Target, bacterial large ribosomal subunit protein bL17: MSKPSKGPRLGSGPAHEKLLLGTLAAQLFEKGKLTTTEAKARRLRPLAERLITHAKKGDLPARRRVMARISSKSVVHTLFTEIAPRFATRDGGYTRITKIGPRKGDNAPMAVIEMVEAGSPVKKVAKKAAAKAE

Starting nanobody, numbered sequentially along the chain: QVQLQESGGGLVQPGGSLRLSCAASGSISSINWLGWYRQDPGKGRELVALINRMGFTYYAGSVKGRFTISRDNAKNTVYLEMSSLKPEDTAVYYCNAIAISDSGRRRQFWGQGTQVTVSS

The predicted pose of the binder on its target:
């Protein structure tokens, strides 16, 4: 078994971690949710929320900052035109992490990170709605 | 530091149209979103529509397809074209400006409101 050693970081160094997190952020924005290790989800969350904040600001400097982390122009377009408007009236808390237990093999703790639904009070709507299990 | 002045409200028959205007002045370079909320008596303010500097728009489901928000950047004015008006659209309409900080905190600024009444 000749896998590279990883230590506690998400990759082999800061540049590789930055690229990985940018790729994960793009997947999150494209698909709305993402299953990954708990460590990656915790590292991704502040980046994803910062990128949403930039897109909410909606100016050229903000677009450049987002493009520095996400190479896909299609995903950046979606972030600015579809995702950011839905969160324009919300003060942070755009994502949620749900732990789902260890994976087989290396027993790594796994989680789902997903974007929350806009416009709903998280606690009261979830309880009163009763039907939202996902 | 941001002042918002609404105009264009009034009385209109069901099925009619109105155009609201909101002129923004003051420290407007920090404003990311301009738009409209409305308020029925005894209720909280309900979002109607928002537009950002890049022209991207957001509409509440209850007005989608009937209302159109636009802005004139040269005049720092936002417009709400309201068509197919219903009695349920009767409310005080408030112009709203939203500034988003780098940390994601928002500040809101409000106009004084303009009454829209839809009745036969």

The site on the target comprises a helical stretch bearing K56 and K57, the adjoining loop at G58 and D59, a helical surface from F80 to P85, and a loop running through A88, T89 and D91. All structures and binding outcomes here are computed predictions, not measurements. Each trial alters the reference, meaning the best design so far.

Trial 1 combines F56R in CDR2 with S101I in CDR3. Binder F56 packs against target F80 and T81, while S101 grazes target K57. The variant's predicted affinity comes out far behind the reference, and no reliable pose emerges. A charge may suit the F80 surface poorly, but the two changes cannot be separated.

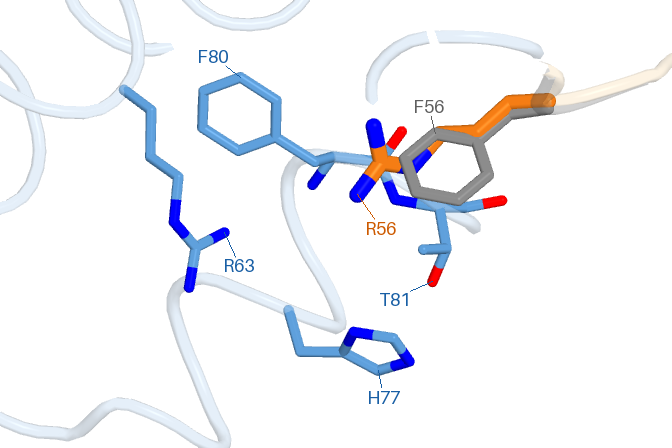
F56R laid onto the earlier pose near target F80 and T81, with the old side chain gray, the new one orange and target residues blue. Each close-up shows one of several predicted models, with close polar atoms joined by dashes; the text follows the consensus of the predictions, so the two can differ.

Trial 2 pairs L50F in CDR2 with I100F in CDR3. L50 lightly touches target A88 and T89; I100 lies against target K56 and K57 and hydrogen-bonds to K57 through its backbone. The pair appears highly detrimental to predicted binding. The pose is uncertain, and either ring might be too bulky.

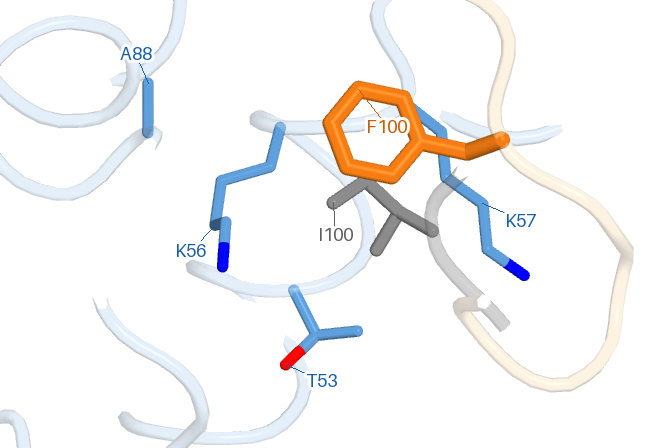
I100F with target T53, K56, K57 and A88.

Trial 3 makes R53Y in CDR2, where the arginine only brushes target G58. Predicted affinity declines, and the model cannot place the variant with confidence. So faint an original contact does not explain the loss.

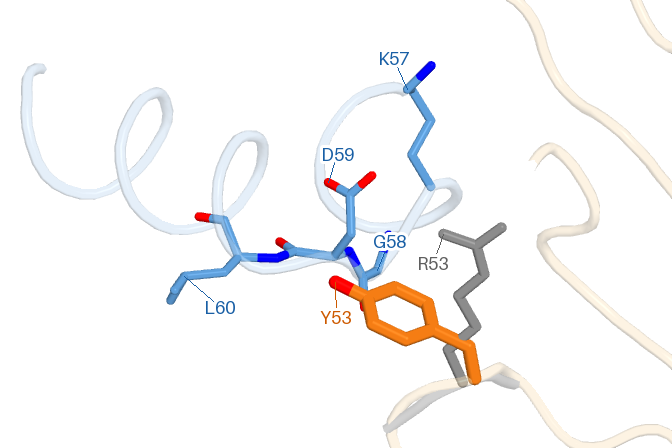
R53Y laid onto the earlier pose near target K57 to L60.

Trial 4 tries R53I at the same position beside target G58. Predicted affinity comes out behind the reference, again without a dependable pose. Since aromatic and aliphatic replacements both lose, the arginine's charge or flexibility may matter, perhaps because target D59 is nearby.

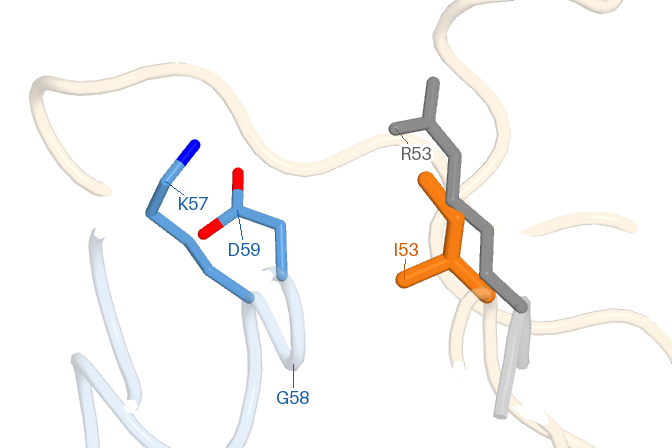
R53I with target K57, G58 and D59.

Trial 5 makes R106A in CDR3. The arginine packs against target T89 and D91, hydrogen-bonding to the T89 backbone and forming a salt bridge with D91. The change appears beneficial to predicted binding and becomes the reference. The pose shifts: A106 still touches T89, and its backbone hydrogen-bonds to D91. Binder G104 gains a backbone hydrogen bond to target K56, and R105 settles against D91. This reseating of the loop probably outweighs the lost salt bridge.

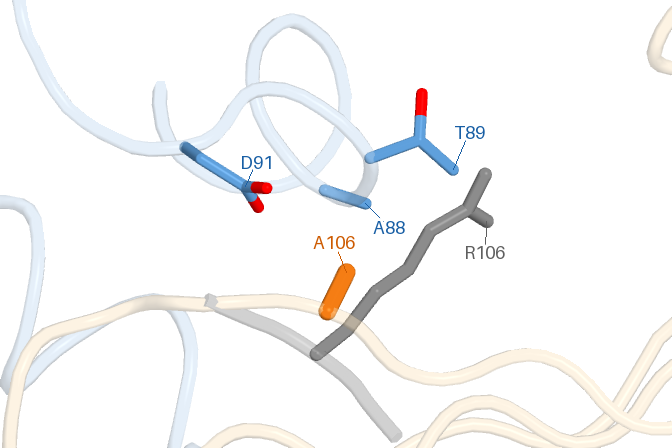
R106A with target A88, T89 and D91.

Trial 6 makes G104Q, replacing the CDR3 glycine whose backbone bonds to target K56. Predicted affinity declines steeply, and no trustworthy pose is found. The loop may need glycine's backbone freedom, or may lack room for a side chain here.

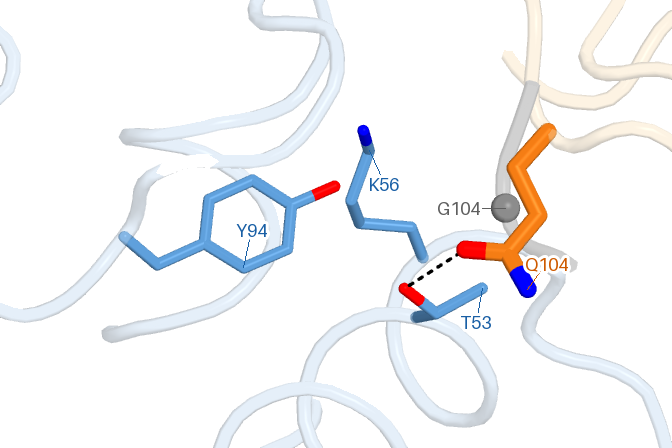
G104Q with target T53, K56 and Y94.

Trial 7 combines Y58T in CDR2 with I100T. Binder Y58 rests on target P85, and I100 on target K56 and K57. Predicted affinity comes out behind the reference. In a shifted pose, both threonines keep that packing and binder I98 reaches target A88, but the backbone bond from position 100 to K57 disappears. That loss, or the reduced nonpolar surface at either position, could be responsible.

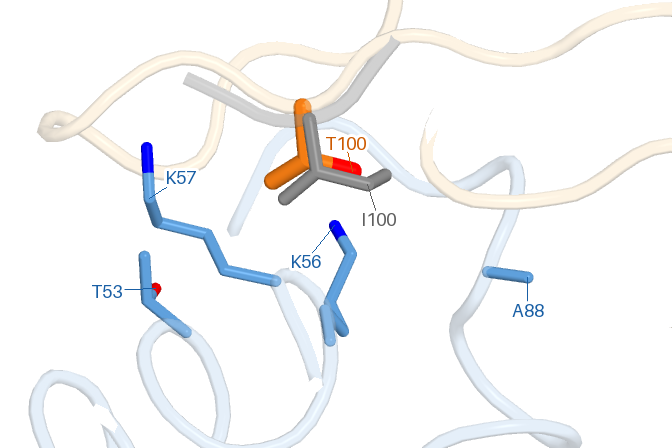
I100T with target K56 and K57, the old binder laid onto the new pose.

Trial 8 makes F56L, exchanging the ring that lies against target F80 and T81. The change appears beneficial to predicted binding and is carried forward. L56 packs against T81 alone, so added contact does not explain the gain. A smaller hydrophobic side chain may simply sit more easily against this helix.

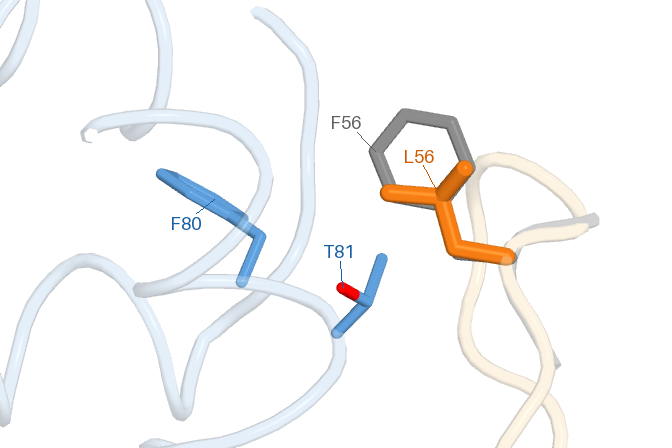
F56L with target F80 and T81, the old binder laid onto the new pose.

Trial 9 makes M54L in CDR2. In the reference, the methionine nestles among target G58, D59, L60, R63 and F80. Predicted affinity declines. Leucine touches the same residues, which suggests a matter of shape: a flexible, unbranched chain may follow this surface more closely.

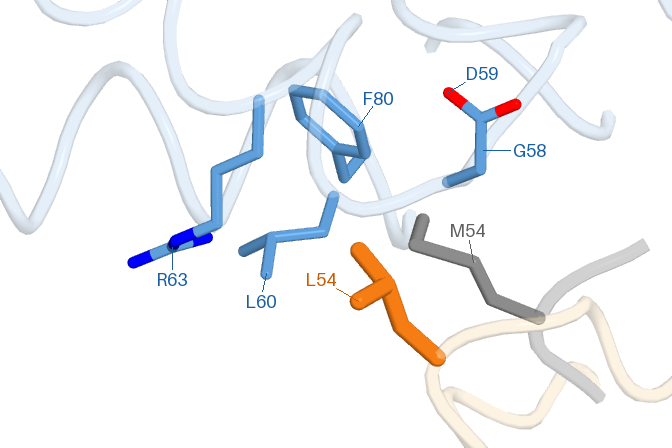
M54L with target G58, D59, L60, R63 and F80.

Trial 10 combines L50Y and R53F. L50 skims target P85 and A88, and binder R53 skims target G58 and D59. Predicted affinity comes out far behind the reference. Y50 only grazes A88, while F53 packs against D59 and binder L56 reaches target F80. The added packing does not account for the loss. Replacing a cation with a nonpolar ring beside an aspartate may be costly, though Y50 could also contribute.

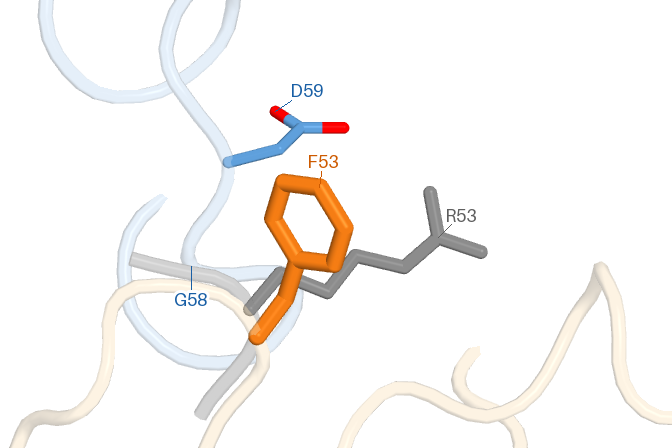
R53F with target G58 and D59.

Trial 11 makes I100M, altering only the residue that lies against target K56 and K57 and bonds to K57 through its backbone. The change appears highly detrimental to predicted binding, and the pose is unresolved. A compact side chain branched near the backbone may be needed to brace CDR3 against the lysines' aliphatic stems.

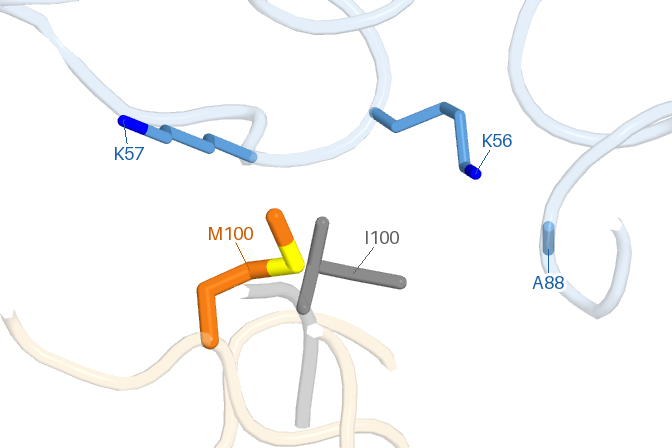
I100M with target K56, K57 and A88.

Trial 12 pairs W33F in CDR1 with I100V. W33 hydrogen-bonds to the backbone of target K56 and packs against A84 and P85; I100 meets target K56 and K57. Predicted affinity improves, and both changes enter the reference. F33 gives up the hydrogen bond but packs against K56, A84, P85 and A88, while V100 preserves isoleucine's contacts. Binder L50 now meets target P85, I98 meets A88, and M54 forms a backbone-to-backbone hydrogen bond with G58. The smaller side chains may allow a closer approach, but neither can be credited alone.

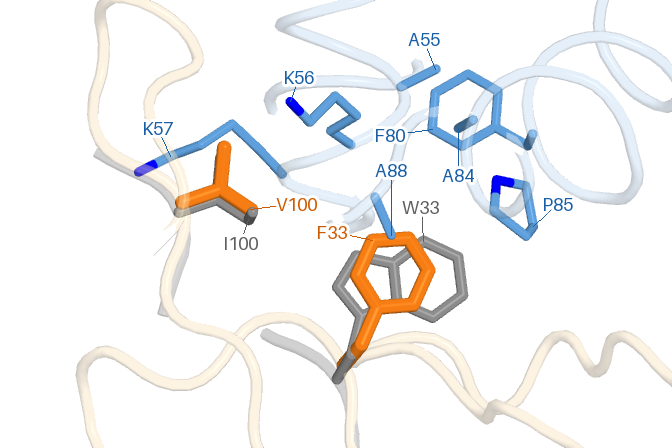
W33F and I100V with target K56, K57, A84, P85 and A88.

Trial 13 makes N52Q in CDR2, where the asparagine sits against target G58. Predicted affinity comes out far behind the reference. Q52 hydrogen-bonds to the backbone of target F80, but binder N32 loses its packing on K57, and M54 loses both its bond to G58 and its contact with L60. The longer side chain probably pushes its neighbors off the target.

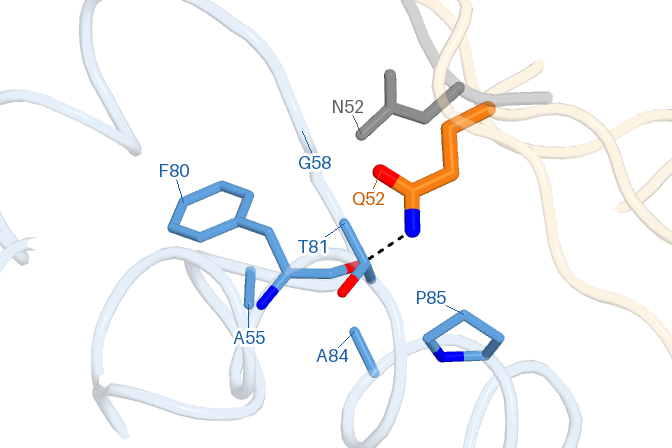
N52Q with target G58, F80, T81 and A84.

Trial 14 makes A106K. The alanine touches target T89 and bonds to D91 through its backbone. The change appears inconsequential for predicted binding and is not kept. Lysine retains those contacts and adds a hydrogen bond to the T89 backbone and a salt bridge with D91, while binder I98 loses contact with target A88 and T89. These effects may cancel.

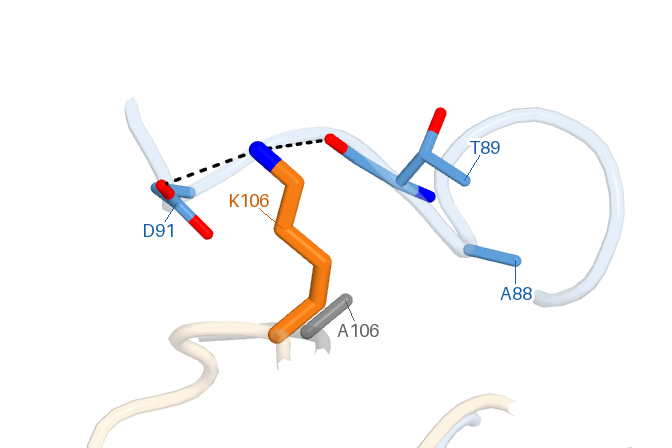
A106K with target A88, T89 and D91.

Trial 15 makes R105Y in CDR3, where the arginine leans on target D91. Predicted affinity holds steady, and the reference is unchanged. Tyrosine also packs against D91, suggesting that this contact does not depend on charge.

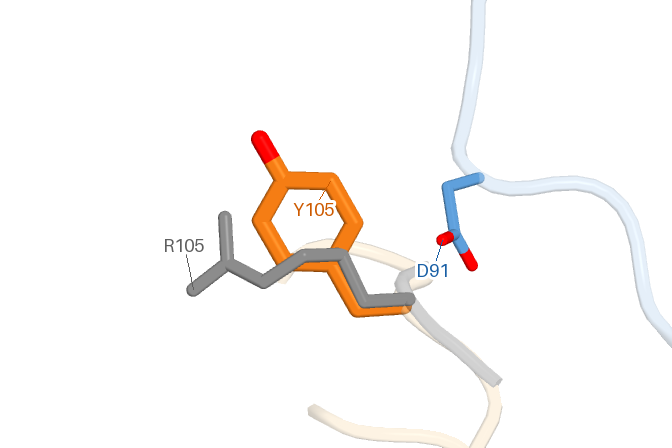
R105Y with target D91.

The best design is that of trial 12, carrying W33F, F56L, I100V and R106A. Its modelled interface is confident, and it is predicted to bind far better than the starting nanobody.

Final sequence: QVQLQESGGGLVQPGGSLRLSCAASGSISSINFLGWYRQDPGKGRELVALINRMGLTYYAGSVKGRFTISRDNAKNTVYLEMSSLKPEDTAVYYCNAIAVSDSGRARQFWGQGTQVTVSS

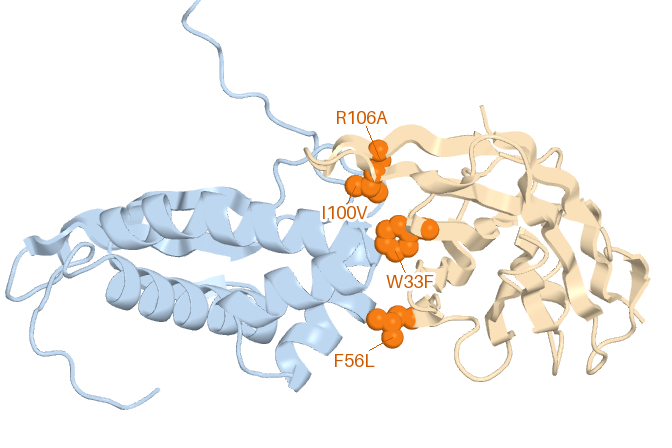
The final complex, with the target pale blue, the binder pale orange and side chains that differ from the start as orange spheres.

Against this target, the predictions favor modestly sized nonpolar side chains supported by backbone hydrogen bonds. Target K56 and K57 are best met by valine or isoleucine at binder position 100 and glycine at 104, alongside the retained N32 hydrogen bond and D102 salt bridge to K57. The target surface from F80 to A88 suits leucine at binder 56 and, at least together with V100, phenylalanine at 33; binder L50, Y58 and I98 complete the packing. Around target G58, the favored binder residues are a short N52, a charged R53 and a flexible M54. Near target D91 there is more latitude: alanine or lysine serves at binder 106 and arginine or tyrosine at 105, with no net predicted gain from a salt bridge. The predictions disfavor lengthening binder 52, branching 54, and placing methionine at 100, glutamine at 104 or hydrophobic residues at 53. Aromatic rings at 50 and 100, arginine at 56 and threonine at 58 and 100 are also suspect, though each appears only in a paired change.